Editing a minibinder against a Tsukamurella DUF7832 protein

The target is a DUF7832 domain-containing protein from Tsukamurella: MTYDDAGWHSDTIAELGLPEEAAATHIGMFYAWARARGLASGTHLEHGVDGEVPDESLPLLDERTLTPGAYLDEYLDGQLDPSFFTAEGCAFVEAEYDAYLEAYERIPAVTSGENMYAAPDTWLLYNAVEPVLDELYAAWRDRR

The starting design is a minibinder of 63 residues: PPDFADGEDVETVMRRFRVWLFAARHRSAVRLSLAELFAAFLAVQARRYYERKARRRGERRGR

Modelled complex:
């Protein structure tokens, strides 16, 4: 079962009058951060193939050619799946994803819009999200 | 099988439901009971499961 899914936000996005892509922004920001911190495996399972297969699309994210929400939507099927993460990444997501959502919507760059989904999918927004997740991650590690 | 919690424990399902509820609380017109919201969550889970299952089966069509 996925940790989050852009399709879970679709009715909300439609009611707010936002484009469908807006559902992926907060999810993509989390993934891009996890990737940058070594919590994302960079691999996937592929039907008919033994073992994990490298995600060949990752240079688009790592080199910032594509924004985090767009990457999540285009290459991760709009979902945050347990198979995307290391064991530590899975443990962190399970423990702290609800706290991330609470913190995300309080970020000044996010609260300046009409709602959290209106926050733009940009690397500028990512730069505001990154220290929030770093703090949450550091605090989680200190407790365990 | 349209099962939201195939092999999942209740605690895990409830964590996912809370993420879905996070989205629902931003809707101004929602007047649903908790039971109705949970049923809606299960329906979305089943739909996404079948959509992904179809994609993973490699449904390639010549274009």
């Amino acid at each position: 079962m996925t940790y989050d899914d852009a399709g879970w936000h679709s009715d909300t996005i439609a009611e707010l009058g936002l484009p469908e892509e807006a559902a992926a922004t907060h999810i993509g920001m989390f993934y891009a951060w996890a990737r940058a911190r070594g919590l994302a495996s960079g691999t996937h399972l592929e039907h008919g193939v033994d073992g994990e297969v490298p995600d060949e699309s990752l240079p688009l994210l790592d080199e910032r050619t594509l924004t985090p929400g767009a990457y999540l939507d285009e290459y991760l099927d709009g979902q945050l799946d347990p198979s995307f993460f290391t064991a530590e990444g899975c443990a962190f997501v399970e423990a702290e994803y609800d706290a991330y959502l609470e913190a995300y919507e309080r970020i000044p760059a996010v609260t300046s819009g009409e709602n959290m989904y209106a926050a733009p999918d940009t690397w500028l927004l990512y730069n505001a999200v990154e220290p929030v997740l770093d703090e949450l991650y550091a605090a989680w590690r200190d407790r365990r | 099988p349209p099962d939201f919690a195939d092999g999942e424990d209740v605690e895990t399902v409830m964590r996912r439901f809370r993420v879905w509820l996070f989205a629902a609380r931003h809707r101004s017109a929602v007047r649903l009971s908790l039971a109705e919201l949970f049923a809606a969550f299960l329906a979305v889970q089943a739909r996404r499961y079948y959509e992904r299952k179809a994609r993973r089966r490699g449904e390639r069509r010549g274009r």

The target site includes helical residues from Gly7 to Leu16 and from Glu94 to Glu105, along with Met116 and Tyr117. Loops contribute Met1 to Asp5, His47, and Asp77 to Gln79. All structures and binding effects described here are computed, and none is measured. Each design is made from the best one so far, the incumbent, and compared with it.

What does V44L do in the binder's second helix? The starting design has no reliably modelled placement on the target, so Val44 has no assignable partners. The edit is expected to reduce affinity. The placement stays uncertain, leaving the cost of the longer side chain unexplained.

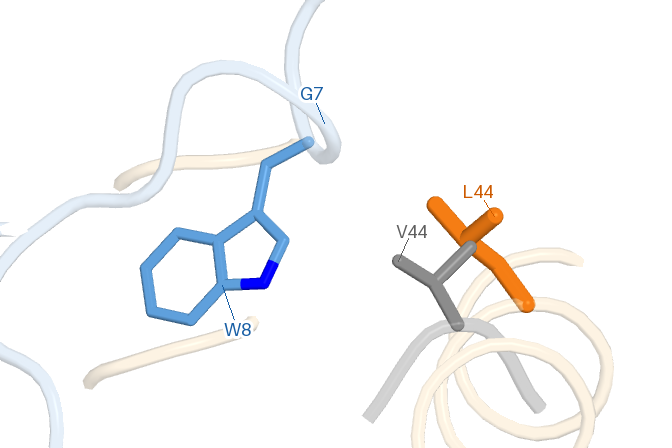
V44L near target Gly7 and Trp8, with the old side chain gray, the new one orange and the target's residues blue. Dashes in these pictures mark polar contacts in a single prediction; the text counts only contacts that most of the models share.

How do S28A, in a binder loop, and R52E, in the second helix, fare together? Neither old residue has dependable contacts. The pair is expected to reduce affinity, and the binding geometry remains unsettled. Reversing a positive charge may suit an acidic target poorly, but neither edit is tested alone.

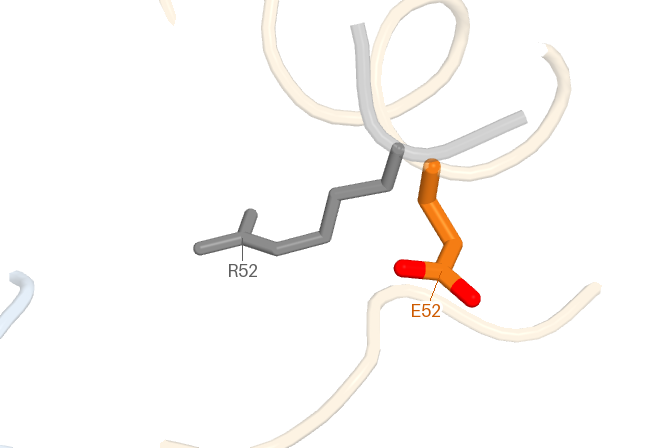
R52E, with the old binder laid onto the new pose and no target residue close enough to draw.

What follows from R47G in the second helix? Any partners of binder Arg47 are unknown. Glycine here is expected to reduce affinity. It may loosen the helix, though there is no trustworthy interface to consult.

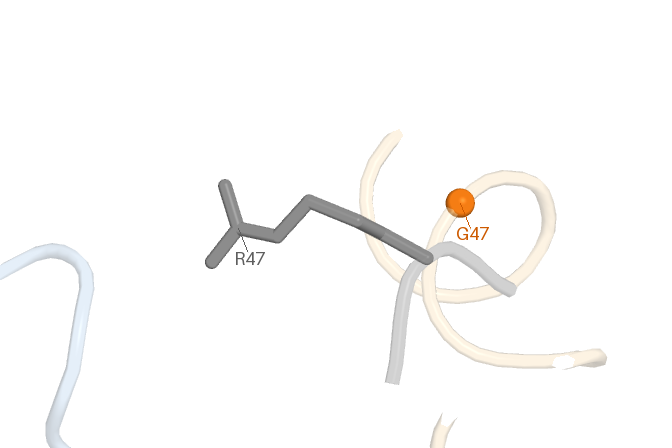
R47G, with the old binder overlaid on the new pose and no target residue in range.

What about F41Y and R52H, both in the second helix? Binder Phe41 and Arg52 cannot be placed against the target with confidence. Adding a hydroxyl to one and shortening the other is expected to reduce affinity. The complex is still too uncertain to say why.

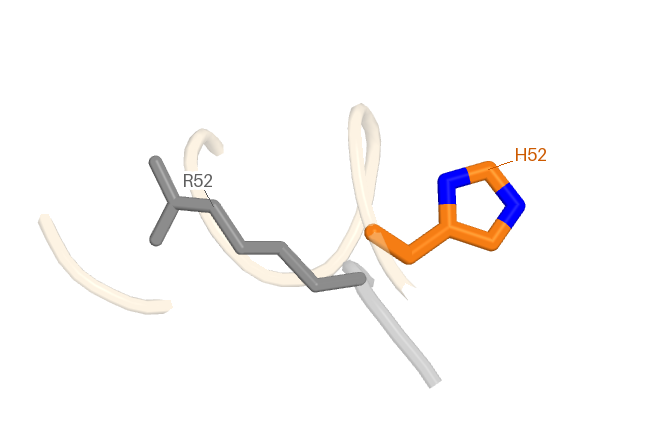
R52H, with the old binder fitted to the new pose and no target residue nearby.

How does the binder respond to two loop edits, A5W and R27K? The contacts of Ala5 and Arg27 are undefined. Predicted affinity stays about the same, and the start remains the incumbent. Adding a large ring and exchanging one positive residue for another leaves the placement unresolved.

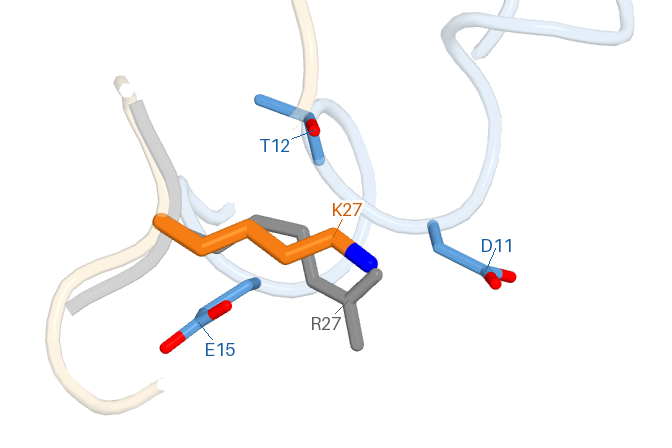
R27K beside target Asp11, Thr12 and Glu15.

What happens with F4W in a loop and F41I in the second helix? Neither binder phenylalanine has established partners. This design is expected to reduce affinity. With no credible docked arrangement, the loss cannot be traced to enlarging one ring or removing the other.

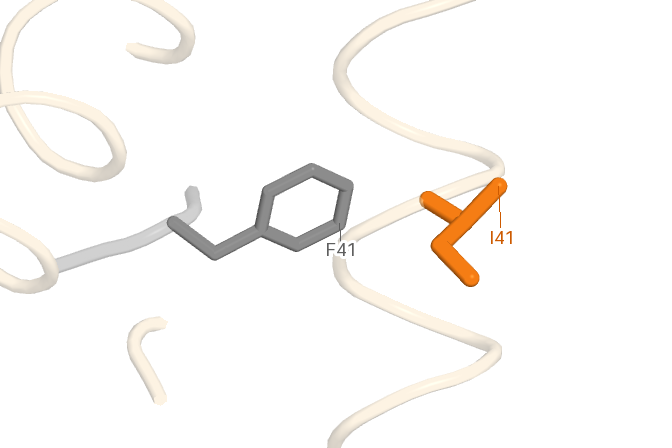
F41I, with the old binder superposed on the new pose and no target residue close enough to show.

What does W20Y do in the first helix? Binder Trp20 has no contacts that can be trusted. The edit is expected to enhance affinity greatly, and this design becomes the incumbent. The binder now takes a well-defined position, with Tyr20 against target Trp8. A single aromatic ring probably fits where the bulkier double ring does not.

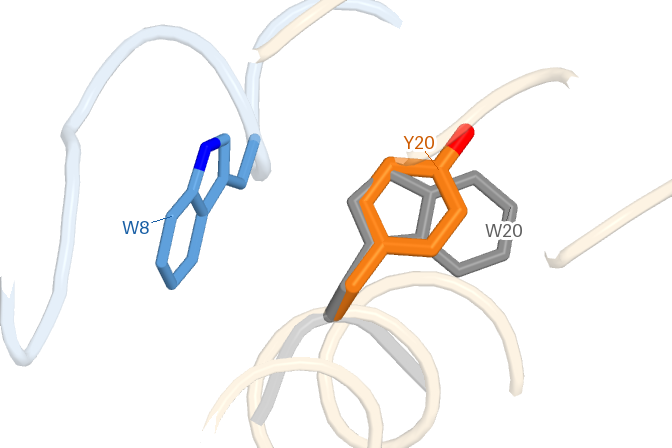
W20Y beside target Trp8.

How do V19I and H26Q fare in the first helix? Binder Val19 nestles among target Asp4, Trp8, Tyr97 and Leu101, while His26 hydrogen-bonds to target Glu105 and lies against Met116 and Tyr117. Together the edits are expected to reduce affinity. Gln26 keeps the histidine's partners, but Ile19 loses Asp4. Elsewhere, binder Arg16 loses target Tyr3 and binder Arg27 its salt bridge to Asp11, as binder Arg15 and Tyr20 pick up those respective partners. The larger isoleucine may shift the helix, although its effect is not isolated.

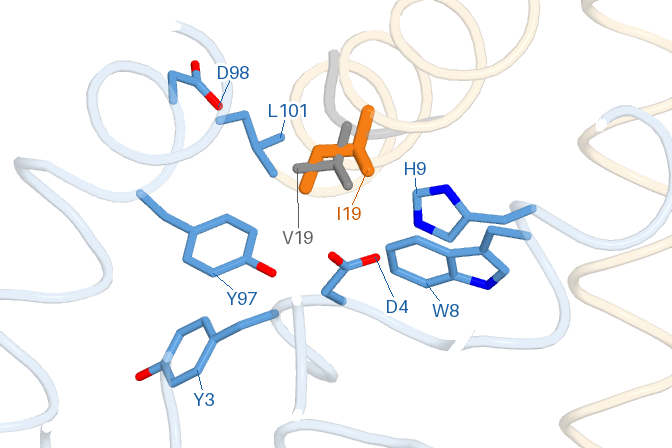
V19I among target residues including Asp4, Trp8, Tyr97 and Leu101.

What comes of A5L with Y20F? Binder Ala5, in a loop, has no lasting target contact, and Tyr20 rests on target Trp8. The pair is expected to enhance affinity, and both edits are carried forward. Leu5 just grazes target Met1, and Phe20 stays on Trp8. Target Asp77 gains a salt bridge to binder Arg52 and loses a backbone hydrogen bond from binder Arg48. The tyrosine hydroxyl appears dispensable, but the gain could come from either edit.

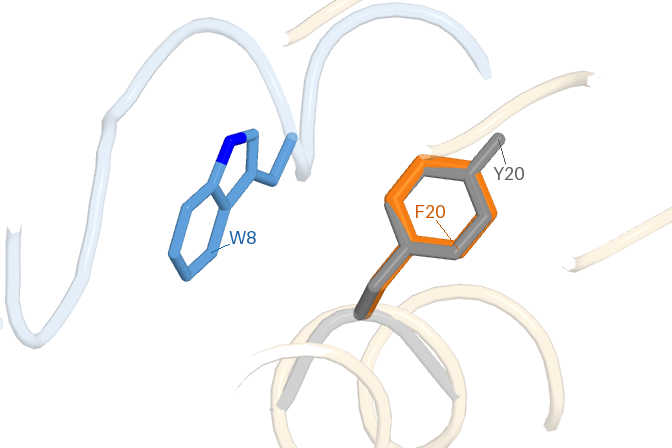
Y20F next to target Trp8.

What is the effect of R55A in the second helix? Binder Arg55 forms a salt bridge with target Asp77. Affinity is expected to hold roughly steady, so the incumbent stays. Ala55 makes no persistent contact, but binder Arg48 regains its hydrogen bond to the Asp77 backbone and binder Arg52 adds one to target Gln79. These neighbouring arginines may compensate.

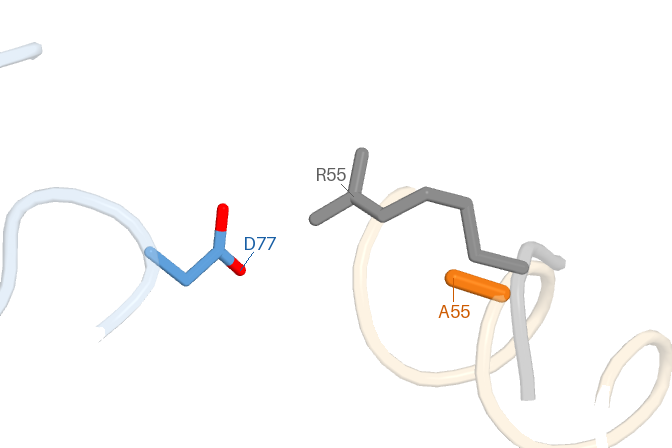
R55A near target Asp77.

How does A23Q play out in the first helix? Binder Ala23 sits against target His9, and its backbone hydrogen-bonds to target Thr12. The edit is expected to reduce affinity sharply. Gln23 still meets His9, but the backbone bond is gone. The two chains probably approach too closely here for a long side chain.

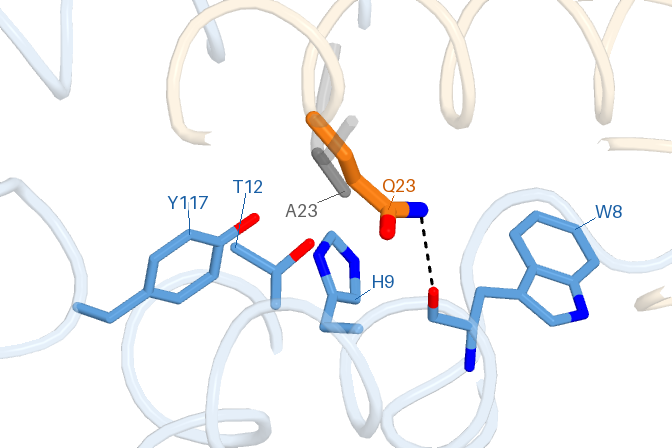
A23Q with target Trp8, His9, Thr12 and Tyr117.

What does F41H do? In the incumbent, binder Phe41 reaches from the second helix to target Trp8. Histidine is expected to reduce affinity greatly, and the binder's placement becomes uncertain. A smaller, more polar ring is likely a poor substitute in this hydrophobic contact.

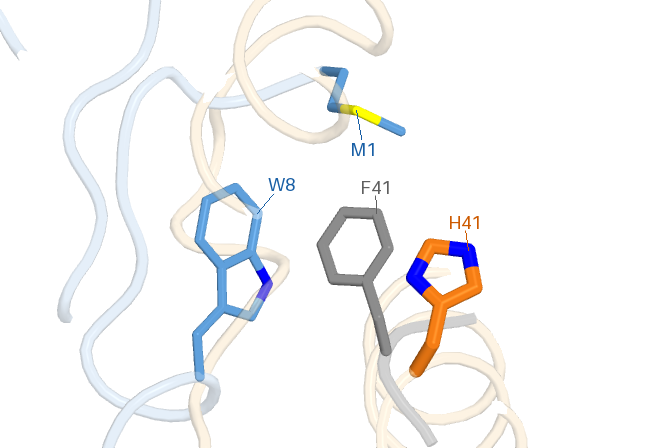
F41H near target Met1 and Trp8, with the variant laid onto the earlier design's pose.

What happens with F22D in the first helix? Binder Phe22 lies across target Leu101, Glu105 and Met116. This edit is expected to reduce affinity by a wide margin, and no dependable binding geometry remains. Aspartate removes a broad nonpolar surface and would put a negative charge near Glu105, both plausible costs.

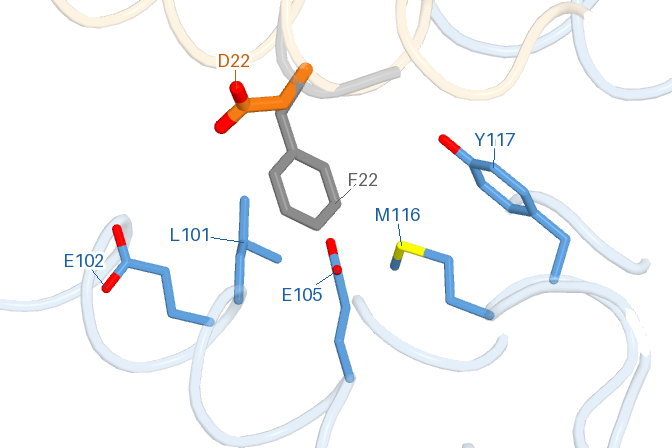
F22D with target Leu101, Glu102, Glu105, Met116 and Tyr117.

What about R16L and R18H, both in the first helix? Binder Arg16 contacts target Met1, Tyr3 and Trp8, hydrogen-bonds to the Thr2 backbone and forms a salt bridge with Glu94. Binder Arg18 only brushes target Asp98. The combination is expected to reduce affinity severely, and the complex is no longer well defined. Losing positive charge at both positions beside an acidic helix may be responsible, but this does not show that either arginine is essential alone.

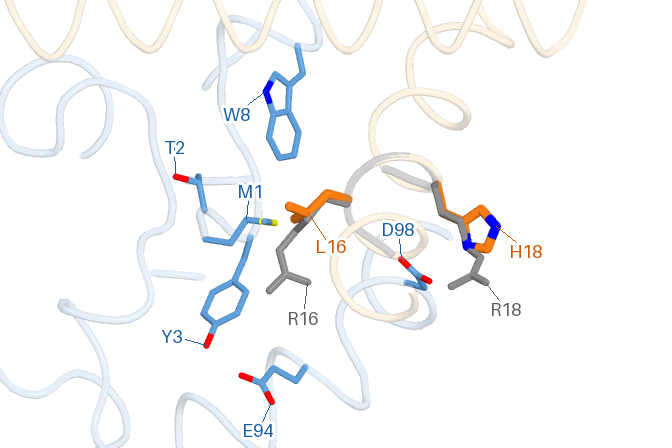
R16L and R18H with target Met1, Thr2, Tyr3, Trp8, Glu94 and Asp98.

How do L5I and F20S fare? Binder Leu5 lightly touches target Met1, and Phe20 leans on target Trp8. This design is expected to reduce affinity greatly, and its contacts cannot be assigned reliably. Trading the ring for a small polar group seems the likelier cause, though the loop edit may contribute.

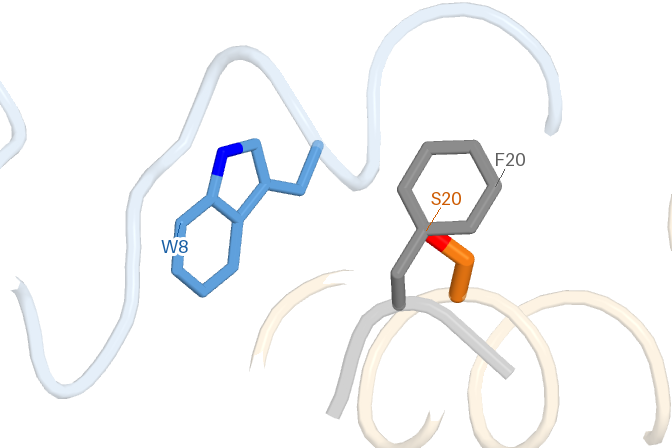
F20S beside target Trp8.

What does F20I do on its own? The residue replaced is again the binder phenylalanine against target Trp8. Isoleucine is expected to reduce affinity steeply. It still touches Trp8, but binder Val19, Gln45 and Arg48 lose contacts with target Asp4, Trp8 and Gly7, respectively. New contacts from binder Phe22 to target Glu102 and from Arg48 to the target Asp77 backbone do not make up for the change. Position 20 seems to need a flat ring of suitable size as well as hydrophobicity.

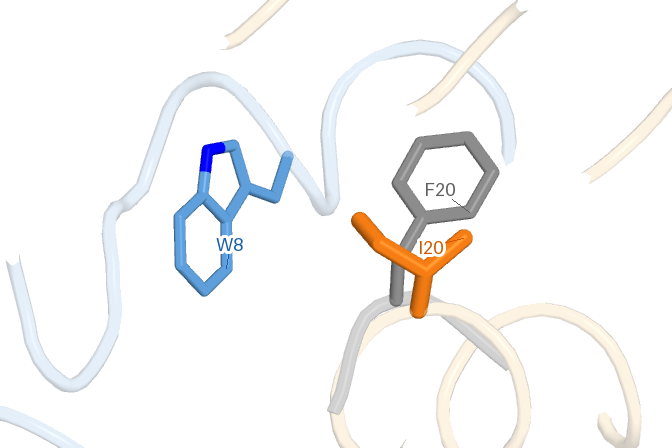
F20I beside target Trp8.

What follows from R27H, in the loop after the first helix? Binder Arg27 lies along target Asp11, Thr12 and Glu15, forming salt bridges with both acids. The edit is expected to reduce affinity. His27 still touches Thr12 and Glu15, but both bridges disappear, as does the hydrogen bond from the binder's Ala29 backbone to Glu15. Histidine, shorter and mostly uncharged, is probably unable to serve both acids.

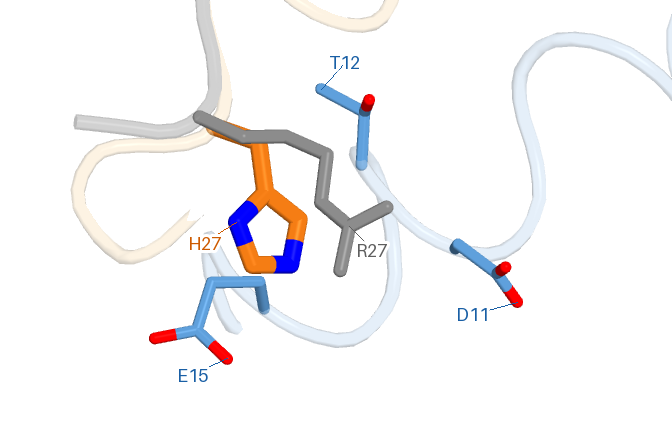
R27H with target Asp11, Thr12 and Glu15.

How does Q45V fare in the second helix? Binder Gln45 touches target Met1 and hydrogen-bonds to target Trp8. Valine is expected to enhance affinity, making this design the incumbent. Val45 presses against Trp8, and binder Arg48 recovers its bond to the target Asp77 backbone. That bond comes and goes without tracking the outcomes, so compact nonpolar packing on the tryptophan is the more persuasive explanation.

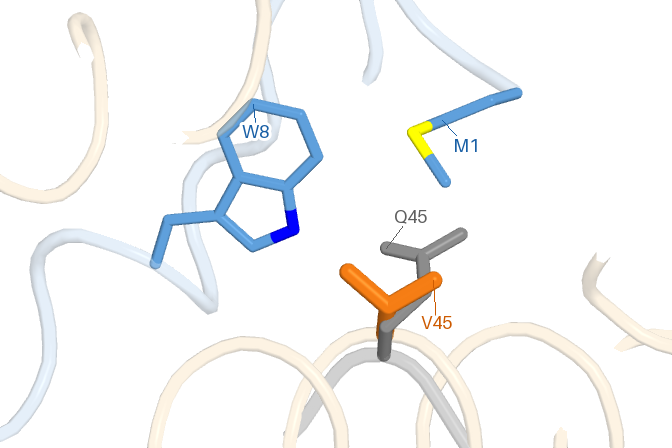
Q45V near target Met1 and Trp8.

What do R16G and F20Y do together? Binder Arg16 engages target Met1, Thr2, Tyr3, Trp8 and Glu94, and Phe20 rests on Trp8. Predicted affinity is about unchanged, and the incumbent is kept. Gly16 only skims Met1 and Trp8, while Tyr20 preserves the ring contact. Binder Thr12 and Phe41 now meet target Met1, and binder Arg15 touches Glu94 without its former salt bridge. Repacking may offset the losses, but the contacts do not fully explain the tolerance. Arg16 appears less necessary than its many partners suggest.

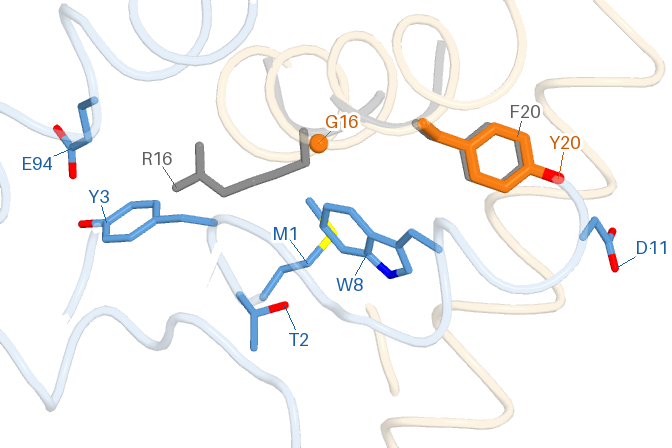
R16G and F20Y with target Met1, Thr2, Tyr3, Trp8, Asp11 and Glu94.

The best design overall differs from the start by A5L, W20F and Q45V, which together are expected to enhance affinity greatly and give a confidently modelled interface. Its sequence is: PPDFLDGEDVETVMRRFRVFLFAARHRSAVRLSLAELFAAFLAVVARRYYERKARRRGERRGR

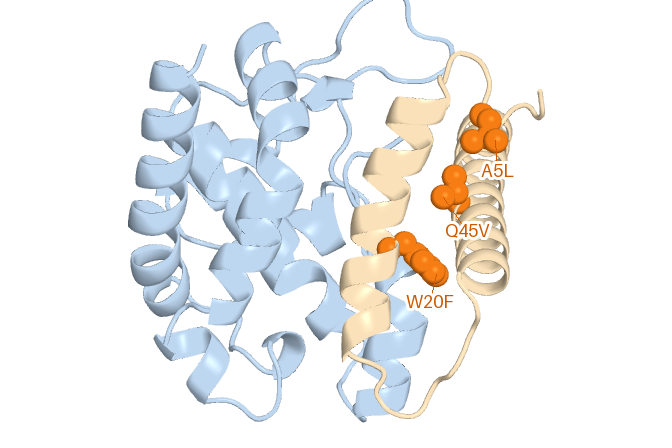
The whole final complex, with the target pale blue, the binder pale orange and the side chains that differ from the start as orange spheres.

What does this target want from a binder? The predictions favor a hydrophobic cluster around target Trp8, built from binder Val19, Phe20, Phe41, Val44 and Val45. Position 20 does best with phenylalanine or tyrosine, position 41 prefers phenylalanine to histidine, and position 45 prefers valine to glutamine. Beside this cluster, they favor a small residue at binder position 23, against target His9, and a nonpolar ring at 22, over target Leu101 and Met116.

Around that core, the predictions favor positive side chains facing the target's acids. The clearest case is binder Arg27 with target Asp11 and Glu15. Binder Arg15, Arg18 and Arg25 also pair with the acidic helix from Glu94 to Glu105, and binder Arg48 and Arg52 with the Asp5 and Asp77 loops, though none of these is tested alone. Binder Arg55 looks dispensable, and Arg16 can go in at least one combination. The choices to avoid in the binder, on these predictions, are tryptophan or a non-aromatic residue at 20, an acid at 22, a long side chain at 23, and histidine at 27 or 41.